# Recognition of a MarR family regulator by a helical minibinder

A phenylalanine lies on one helix of this target, a MarR family winged helix-turn-helix transcriptional regulator from Eubacteriales, where a surface rich in methionine and leucine meets a polar rim. The binder is an 87-residue miniprotein that lays two helices across this site.

Target sequence: MEQIGRELFRSMMGLMQSLKDFSSAGPVTKSTMLLLFVIHQEAEQNVRENGIEGVTSSHLSSTMEVTKPAVSKAVSCLEERGFVERVNDELDRRRVYIRLTPEGERILEEARRSMLARIDRIVQKLGEQEAQEFIRLSRSFSQICQQMQESANIY

Starting binder sequence: GPEVERLRREFQRLARQAGRAEREANRKLEEYDRKLARYYDNGGESLELALEVILAAGAVVEANVRALDLTYQAMDTHTRLKEAERQ

A model of the two together, with the target as the first chain:
Amino acid sequence: MEQIGRELFRSMMGLMQSLKDFSSAGPVTKSTMLLLFVIHQEAEQNVRENGIEGVTSSHLSSTMEVTKPAVSKAVSCLEERGFVERVNDELDRRRVYIRLTPEGERILEEARRSMLARIDRIVQKLGEQEAQEFIRLSRSFSQICQQMQESANIY
Amino acid sequence: GPEVERLRREFQRLARQAGRAEREANRKLEEYDRKLARYYDNGGESLELALEVILAAGAVVEANVRALDLTYQAMDTHTRLKEAERQ
Repeated sequence: MEQIGRELFRSMMGLMQSLKDFSSAGPVTKSTMLLLFVIHQEAEQNVRENGIEGVTSSHLSSTMEVTKPAVSKAVSCLEERGFVERVNDELDRRRVYIRLTPEGERILEEARRSMLARIDRIVQKLGEQEAQEFIRLSRSFSQICQQMQESANIY
Repeated sequence: GPEVERLRREFQRLARQAGRAEREANRKLEEYDRKLARYYDNGGESLELALEVILAAGAVVEANVRALDLTYQAMDTHTRLKEAERQ
């Protein structure tokens, strides 16, 4: 009883470390991958609407519901890494468009493939039946923990 | 066409939701890290603090599963959108 509780605690700590490792294993973070996806799509949409490949910081800020300073910082980081480029509008030099470089496109596809491959490999090594049981047990554990936290908050 | 526009709106919605979920998952992980540090700072034997760590770990799992699910949906929608744009 007490021994099983200690084993469960150690197992959960090991699982948390594995989740951290999984989250950092791709070529870029999930947040970076999502930003690249949005830039790629909005830049291509602008070609269709206005003939210009690119998206403004204001449009990104609105689309992702993130402040303009935060977008500017994130885009600058991507530009330093060679994943995006800033291009001035020839007609209005105050307007700057952001778009993926070819390397940004390759990294986006690699990140997508890497994430999907890692998930598939886990299921393959574990086995489908065991993966389904893990899902069931994980949900049960999470529900128990949530209920215990709600009961403690009442008192 | 109408299908492309529908998929574009859906992708934007899912990407926004995935971004919010990722920020929440990071916040839960920070809470877990703080509780784990407190557990060890108190000698690593308090059952009460160990329970707090376990509860925080559960919250991180739930938040990350939600974030991964929304990210997968965004990726799938993006793929379908690119296919529809080639039509």

All structures and binding effects described here are computed, and none has been measured. Each mutant is compared with the parent sequence, meaning the best design up to that point, and every replacement is in the binder.

## p.Leu29Asp

The replacement p.Leu29Asp is predicted to be damaging. Leu29, in the binder's first helix, rests against target Lys20, and with aspartate there the complex cannot be modelled reliably. Although a carboxylate might pair with lysine, the position probably needs a nonpolar surface against the lysine's hydrocarbon stem. The parent sequence stands.

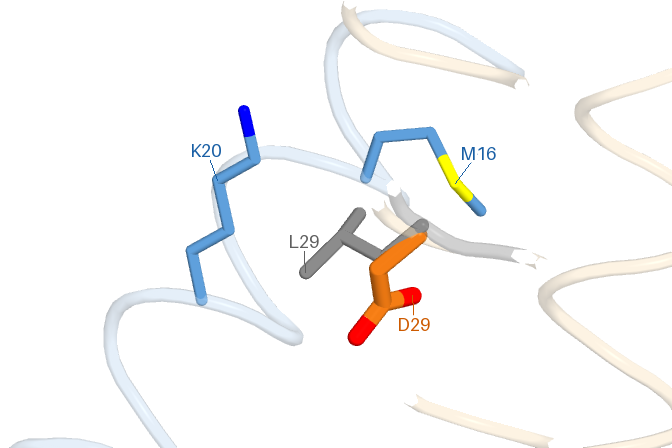
The site of p.Leu29Asp near target Met16 and Lys20, with the old side chain gray, the new one orange and target residues blue. Each close-up shows one of several predicted models, with close polar atoms joined by dashes; the text goes by what most predictions agree on, which may be fewer bonds.

## p.Leu47Glu

For p.Leu47Glu, the predicted effect is advantageous. Leu47, in the second helix, has no consistent partner, whereas glutamate lies against target Met1 and hydrogen-bonds to its backbone. Turning an idle hydrophobic residue into a polar contact plausibly outweighs the loss of packing between binder Tyr40 and target Met13. Glu47 enters the parent sequence.

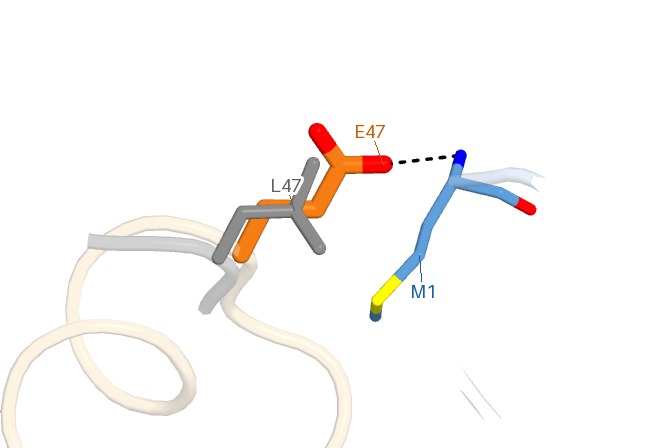
The replacement p.Leu47Glu beside target Met1.

## p.Phe11Glu

The mutant p.Phe11Glu is predicted to be advantageous. In the first helix, Phe11 touches target Phe37, Val38 and Gln41. Glutamate gives up Val38, keeps the other contacts and adds a hydrogen bond to Gln41, while binder Arg16 gains a salt bridge to target Glu42. This edge of the site seems to suit a flexible polar side chain better than a ring. Glu11 is carried forward.

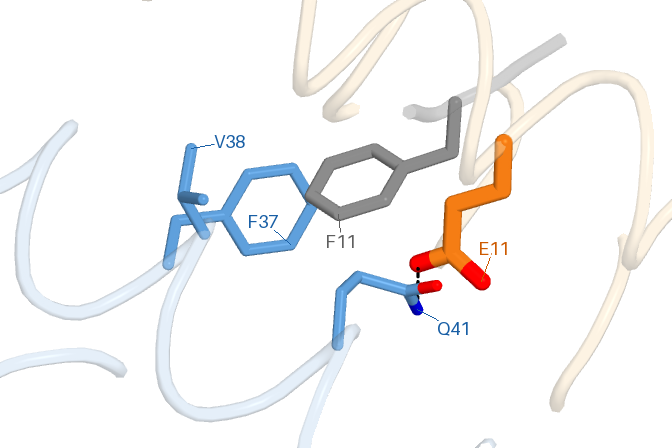
The replacement p.Phe11Glu with target Phe37, Val38 and Gln41.

## p.Tyr72Trp

A damaging effect is predicted for p.Tyr72Trp. Tyr72, in the second helix, sits against target Leu116, and the larger indole reaches Ile119 as well. Across the interface, binder Arg20 loses touch with target Met64. These contacts do not clearly explain the setback, and tyrosine stays.

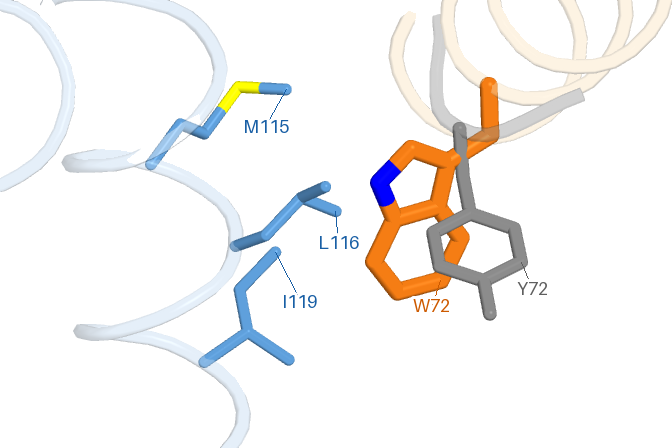
The replacement p.Tyr72Trp with target Met115, Leu116 and Ile119.

## p.Gly58Ala

Adding a methyl group through p.Gly58Ala is predicted to be damaging. The backbone of Gly58, in the second helix, hydrogen-bonds to target Ser142. Alanine trades that bond for packing against target Phe141, Ser142 and Cys145, and binder Met75 loses target Met115. The helices probably approach so closely here that even a methyl pushes them apart. Glycine is retained.

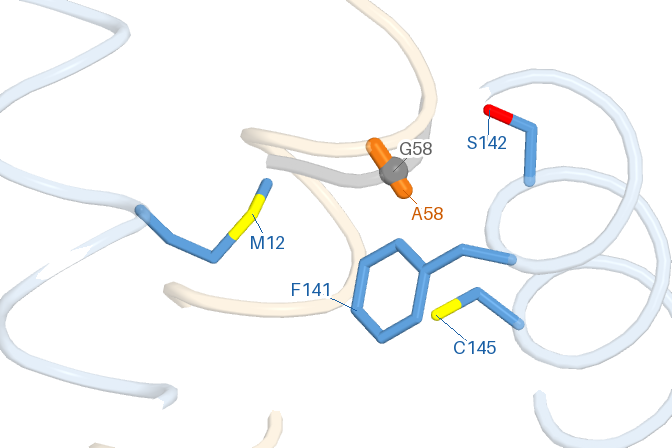
The replacement p.Gly58Ala among target Met12, Phe141, Ser142 and Cys145.

## p.Gly19Ala

The replacement p.Gly19Ala is predicted to be advantageous. Gly19, in the first helix, only grazes target Met64, and alanine adds faint contact with target Leu34 and Val38. The benefit may come from filling a small gap or from alanine's stronger preference for a helix. Ala19 joins the parent sequence.

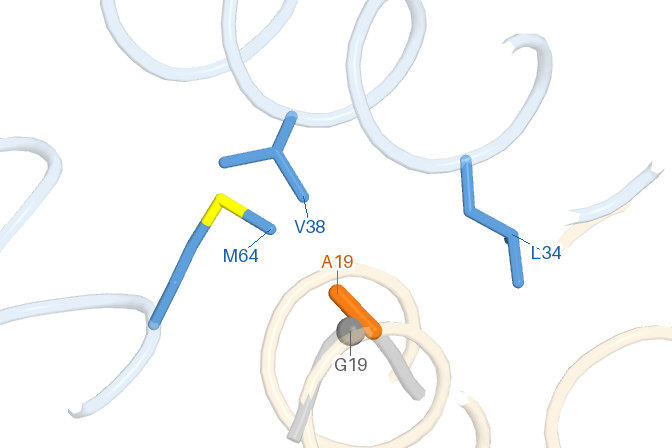
The replacement p.Gly19Ala near target Leu34, Val38 and Met64.

## p.Ala57Gly

The mutant p.Ala57Gly is predicted to be tolerated, with essentially no change. Ala57, in the second helix, nestles against target Met12 and Met16, which glycine merely brushes. A new contact between binder Val61 and target Ser138 may compensate. With nothing gained, alanine remains.

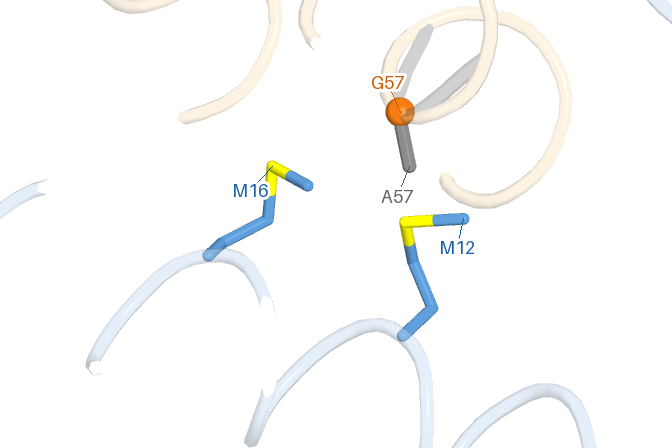
The replacement p.Ala57Gly opposite target Met12 and Met16.

## p.Val53Ala

Shortening a side chain with p.Val53Ala is predicted to be tolerated and about neutral. Both valine and alanine at this second-helix position contact target Phe9, and in the mutant binder Leu36 reaches that ring too. The burial of Phe9 appears to be shared among neighbours. The parent sequence keeps valine.

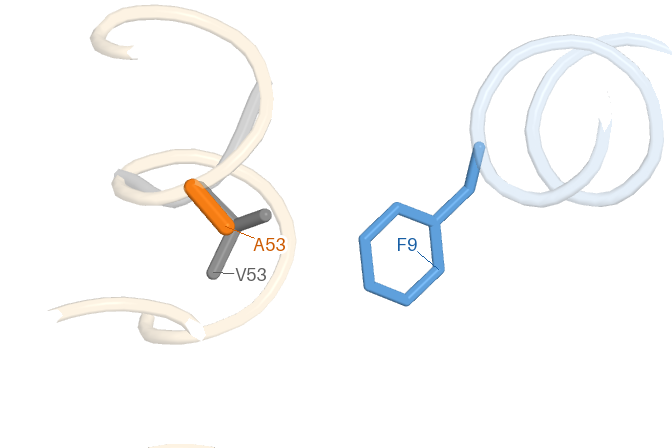
The replacement p.Val53Ala beside target Phe9.

## p.Asp33Glu/p.Gly58Leu/p.Val61Ile

Together, p.Asp33Glu/p.Gly58Leu/p.Val61Ile are predicted to be severely damaging. In the first helix, Asp33 forms a salt bridge with target Lys20 that the longer glutamate fails to keep. Leu58 presses on target Met12, Phe141 and Ser142 but forfeits the backbone hydrogen bond. Ile61 packs against target Leu15, Met16 and Leu19, where valine makes only light contacts.

Crowding at position 58 would agree with the alanine result, but the blame cannot be divided among the replacements. None is kept.

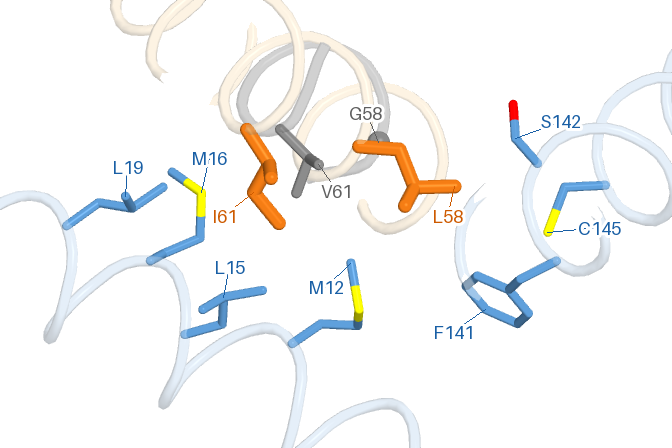
The replacements p.Gly58Leu/p.Val61Ile with target Met12, Leu15, Met16, Leu19, Phe141 and Ser142.

## p.Asp33Asn/p.Ile54Val/p.Leu68Ile

The prediction for p.Asp33Asn/p.Ile54Val/p.Leu68Ile is strongly damaging. Uncharged Asn33 loses the salt bridge to target Lys20. In the second helix, the shorter Val54 keeps target Phe9 but no longer reaches Phe141, and position 68 shifts from target Ile119 to Phe22 and Lys30. Lost charge pairing and altered hydrophobic fit may both contribute. The parent sequence is unchanged.

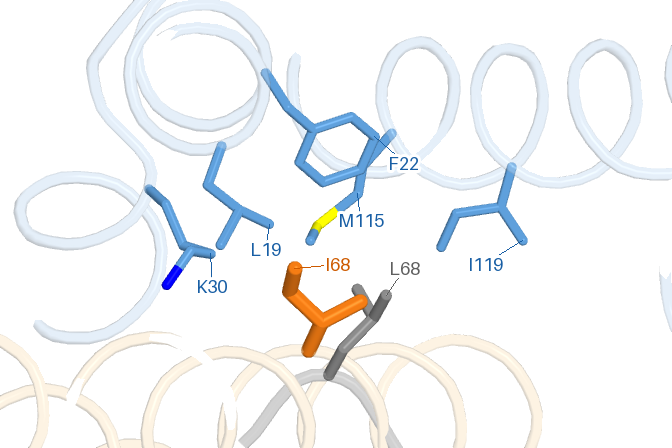
The replacement p.Leu68Ile with target Phe22, Lys30 and Ile119 among its neighbours.

## p.Glu11Tyr

The replacement p.Glu11Tyr is predicted to be highly damaging. Glu11 lies against target Phe37 and Gln41, but tyrosine retains only Gln41. Binder Ala15 and Ala74 also lose Phe37, suggesting that the ring disturbs packing around this residue. Glutamate fares better than either aromatic side chain tried here, and it stays.

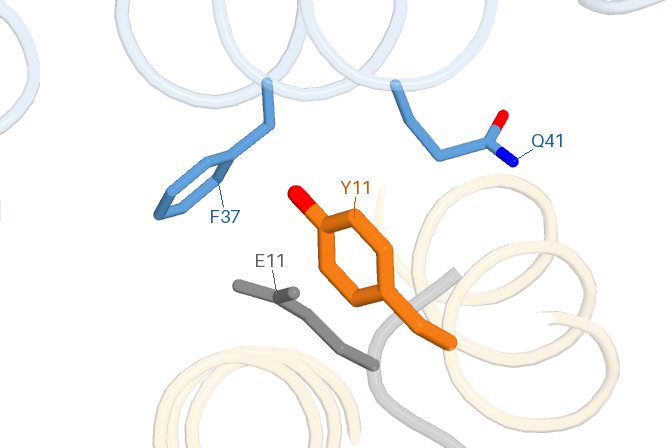
The replacement p.Glu11Tyr with target Phe37 and Gln41.

## p.Arg20His/p.Val65Leu/p.Thr71Phe

The combination p.Arg20His/p.Val65Leu/p.Thr71Phe is predicted to be advantageous. In the first helix, Arg20 hydrogen-bonds to the backbone of target Thr63, touches Met64 and forms a salt bridge with Glu65. Histidine keeps only a glancing contact with Glu65, while binder Arg23 takes up packing and a backbone hydrogen bond with target Met64.

In the second helix, Leu65 reaches target Ser138 and Arg139, where valine has no regular partner. Position 71 leaves target Lys30 and, as phenylalanine, settles among Met33, Arg112, Met115 and Leu116. The added nonpolar burial plausibly outweighs the lost salt bridge, although no replacement can be credited alone. All three enter the parent sequence.

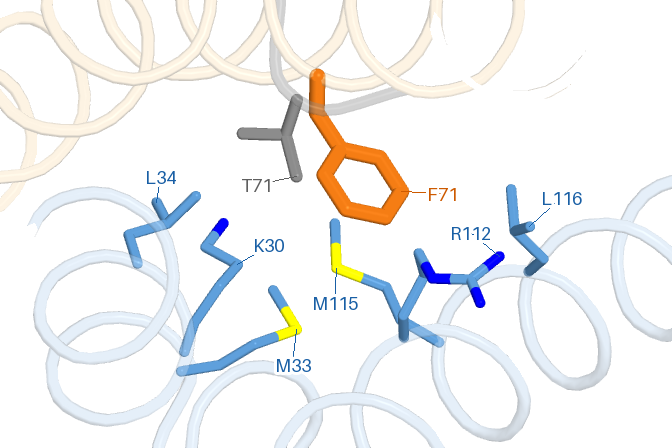
The replacement p.Thr71Phe with target Lys30, Met33, Arg112, Met115 and Leu116.

## p.Met75Lys

Introducing p.Met75Lys is predicted to be damaging. Met75, in the second helix, spans target Phe37, Arg112 and Leu116, whereas lysine holds only Leu116. A positive charge is probably unwelcome in a largely nonpolar patch beside an arginine. Methionine is retained.

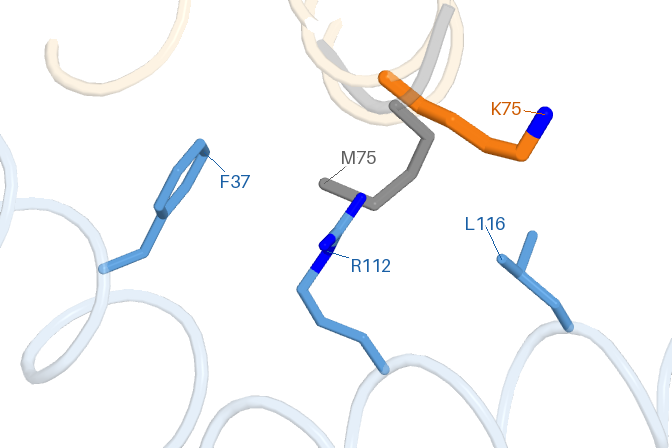
The replacement p.Met75Lys with target Phe37, Arg112 and Leu116.

## p.Ala15Asp

A severely damaging effect is predicted for p.Ala15Asp. Alanine and aspartate both contact target Phe37 and Gln41 from the first helix, but in the mutant binder Glu11 loses Phe37 and binder Gln12 loses Gln41. The likely costs are a partly buried carboxylate against an aromatic ring and repulsion from Glu11, one turn away. Alanine stays.

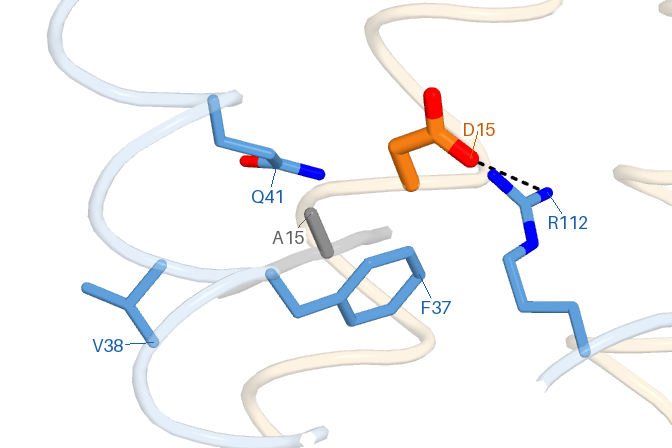
The replacement p.Ala15Asp with target Phe37, Val38, Gln41 and Arg112.

## p.Glu22Lys

The charge reversal p.Glu22Lys is predicted to be very damaging. Glu22, in the first helix, fits against target Lys30, Ser31 and Leu34 and forms a salt bridge with Lys30. The mutant yields no dependable binding arrangement, presumably because an attraction becomes a repulsion. The parent sequence keeps glutamate.

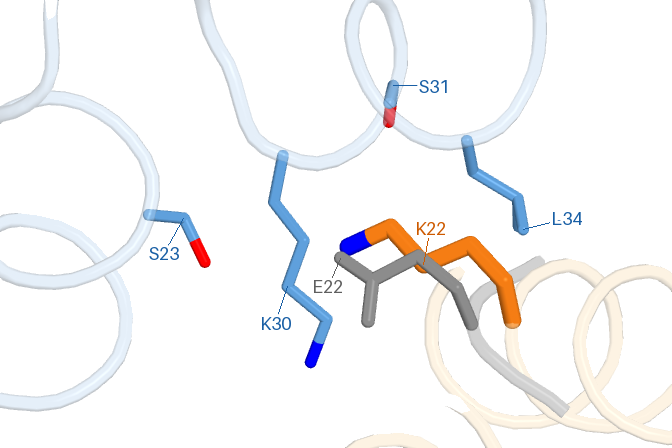
The site of p.Glu22Lys near target Lys30, Ser31 and Leu34.

## p.Leu55Ala

The replacement p.Leu55Ala is predicted to be tolerated, making little difference. Leu55, in the second helix, covers target Cys145, Met148 and Gln149, while alanine reaches only Cys145. New hydrogen bonds from binder Glu22 to target Ser31 and from binder Glu62 to target Ser142 may offset the loss. Leucine remains in the parent sequence.

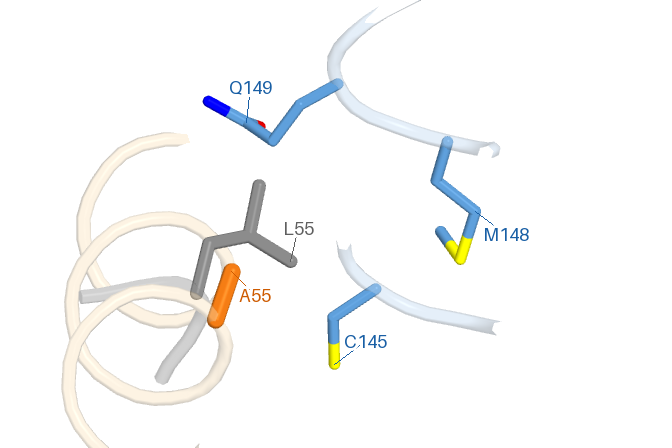
The replacement p.Leu55Ala with target Cys145, Met148 and Gln149.

## p.Glu22Lys/p.Arg23Tyr/p.Asp33Ala

The mutant p.Glu22Lys/p.Arg23Tyr/p.Asp33Ala is predicted to be severely damaging. These first-helix replacements remove the acidic partners of target Lys30 and Lys20, along with the arginine that touches target Met64 and Val66 and bonds to the Met64 backbone. No trustworthy placement of the binder emerges. Since p.Glu22Lys does this alone, the result says little about the other replacements. None is adopted.

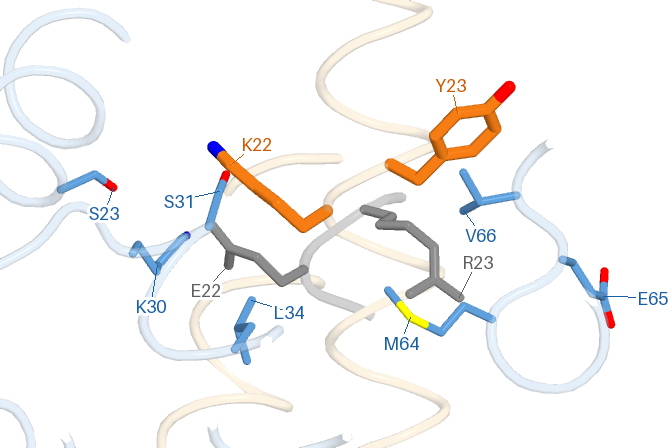
The sites of p.Glu22Lys/p.Arg23Tyr near target Lys30, Ser31, Leu34, Met64 and Val66.

## The resulting design

The best design carries p.Phe11Glu/p.Gly19Ala/p.Arg20His/p.Leu47Glu/p.Val65Leu/p.Thr71Phe. It is predicted to be far better than the starting binder, and its interface is modelled with confidence.

Final binder sequence: GPEVERLRREEQRLARQAAHAEREANRKLEEYDRKLARYYDNGGESEELALEVILAAGAVVEANLRALDLFYQAMDTHTRLKEAERQ

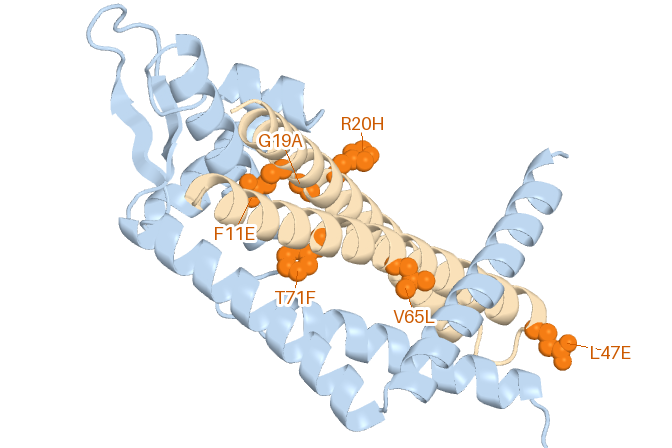
The whole final complex, with the target pale blue, the binder pale orange and side chains that differ from the start shown as orange spheres.

## What this target wants from a binder

Around target Phe37, the predictions favor alanine at binder position 15, methionine at 75 and glutamate at 11. They disfavor aspartate at 15, lysine at 75 and aromatic rings at 11. In the adjoining patch around target Met115 and Leu116, they prefer tyrosine to tryptophan at 72 and support Phe71, though only as tested together with His20 and Leu65.

Facing the target's lysines, the predictions favor an acid at binder position 22 for Lys30, where a positive charge should be avoided, and nonpolar leucine at 29 against Lys20. Binder Asp33 also pairs with Lys20 and seems worth keeping, although it is never replaced alone.

Where the binder meets target Ser142, the preference is for glycine at 58, while position 19 does better with alanine. Binder Ile54 bridges target Phe9 and Phe141 in the models, and nearby positions 53, 55 and 57 each tolerate a smaller residue. At the periphery, glutamate is favored over leucine at 47. Throughout, the predictions reward a fitting size and charge more consistently than additional contacts.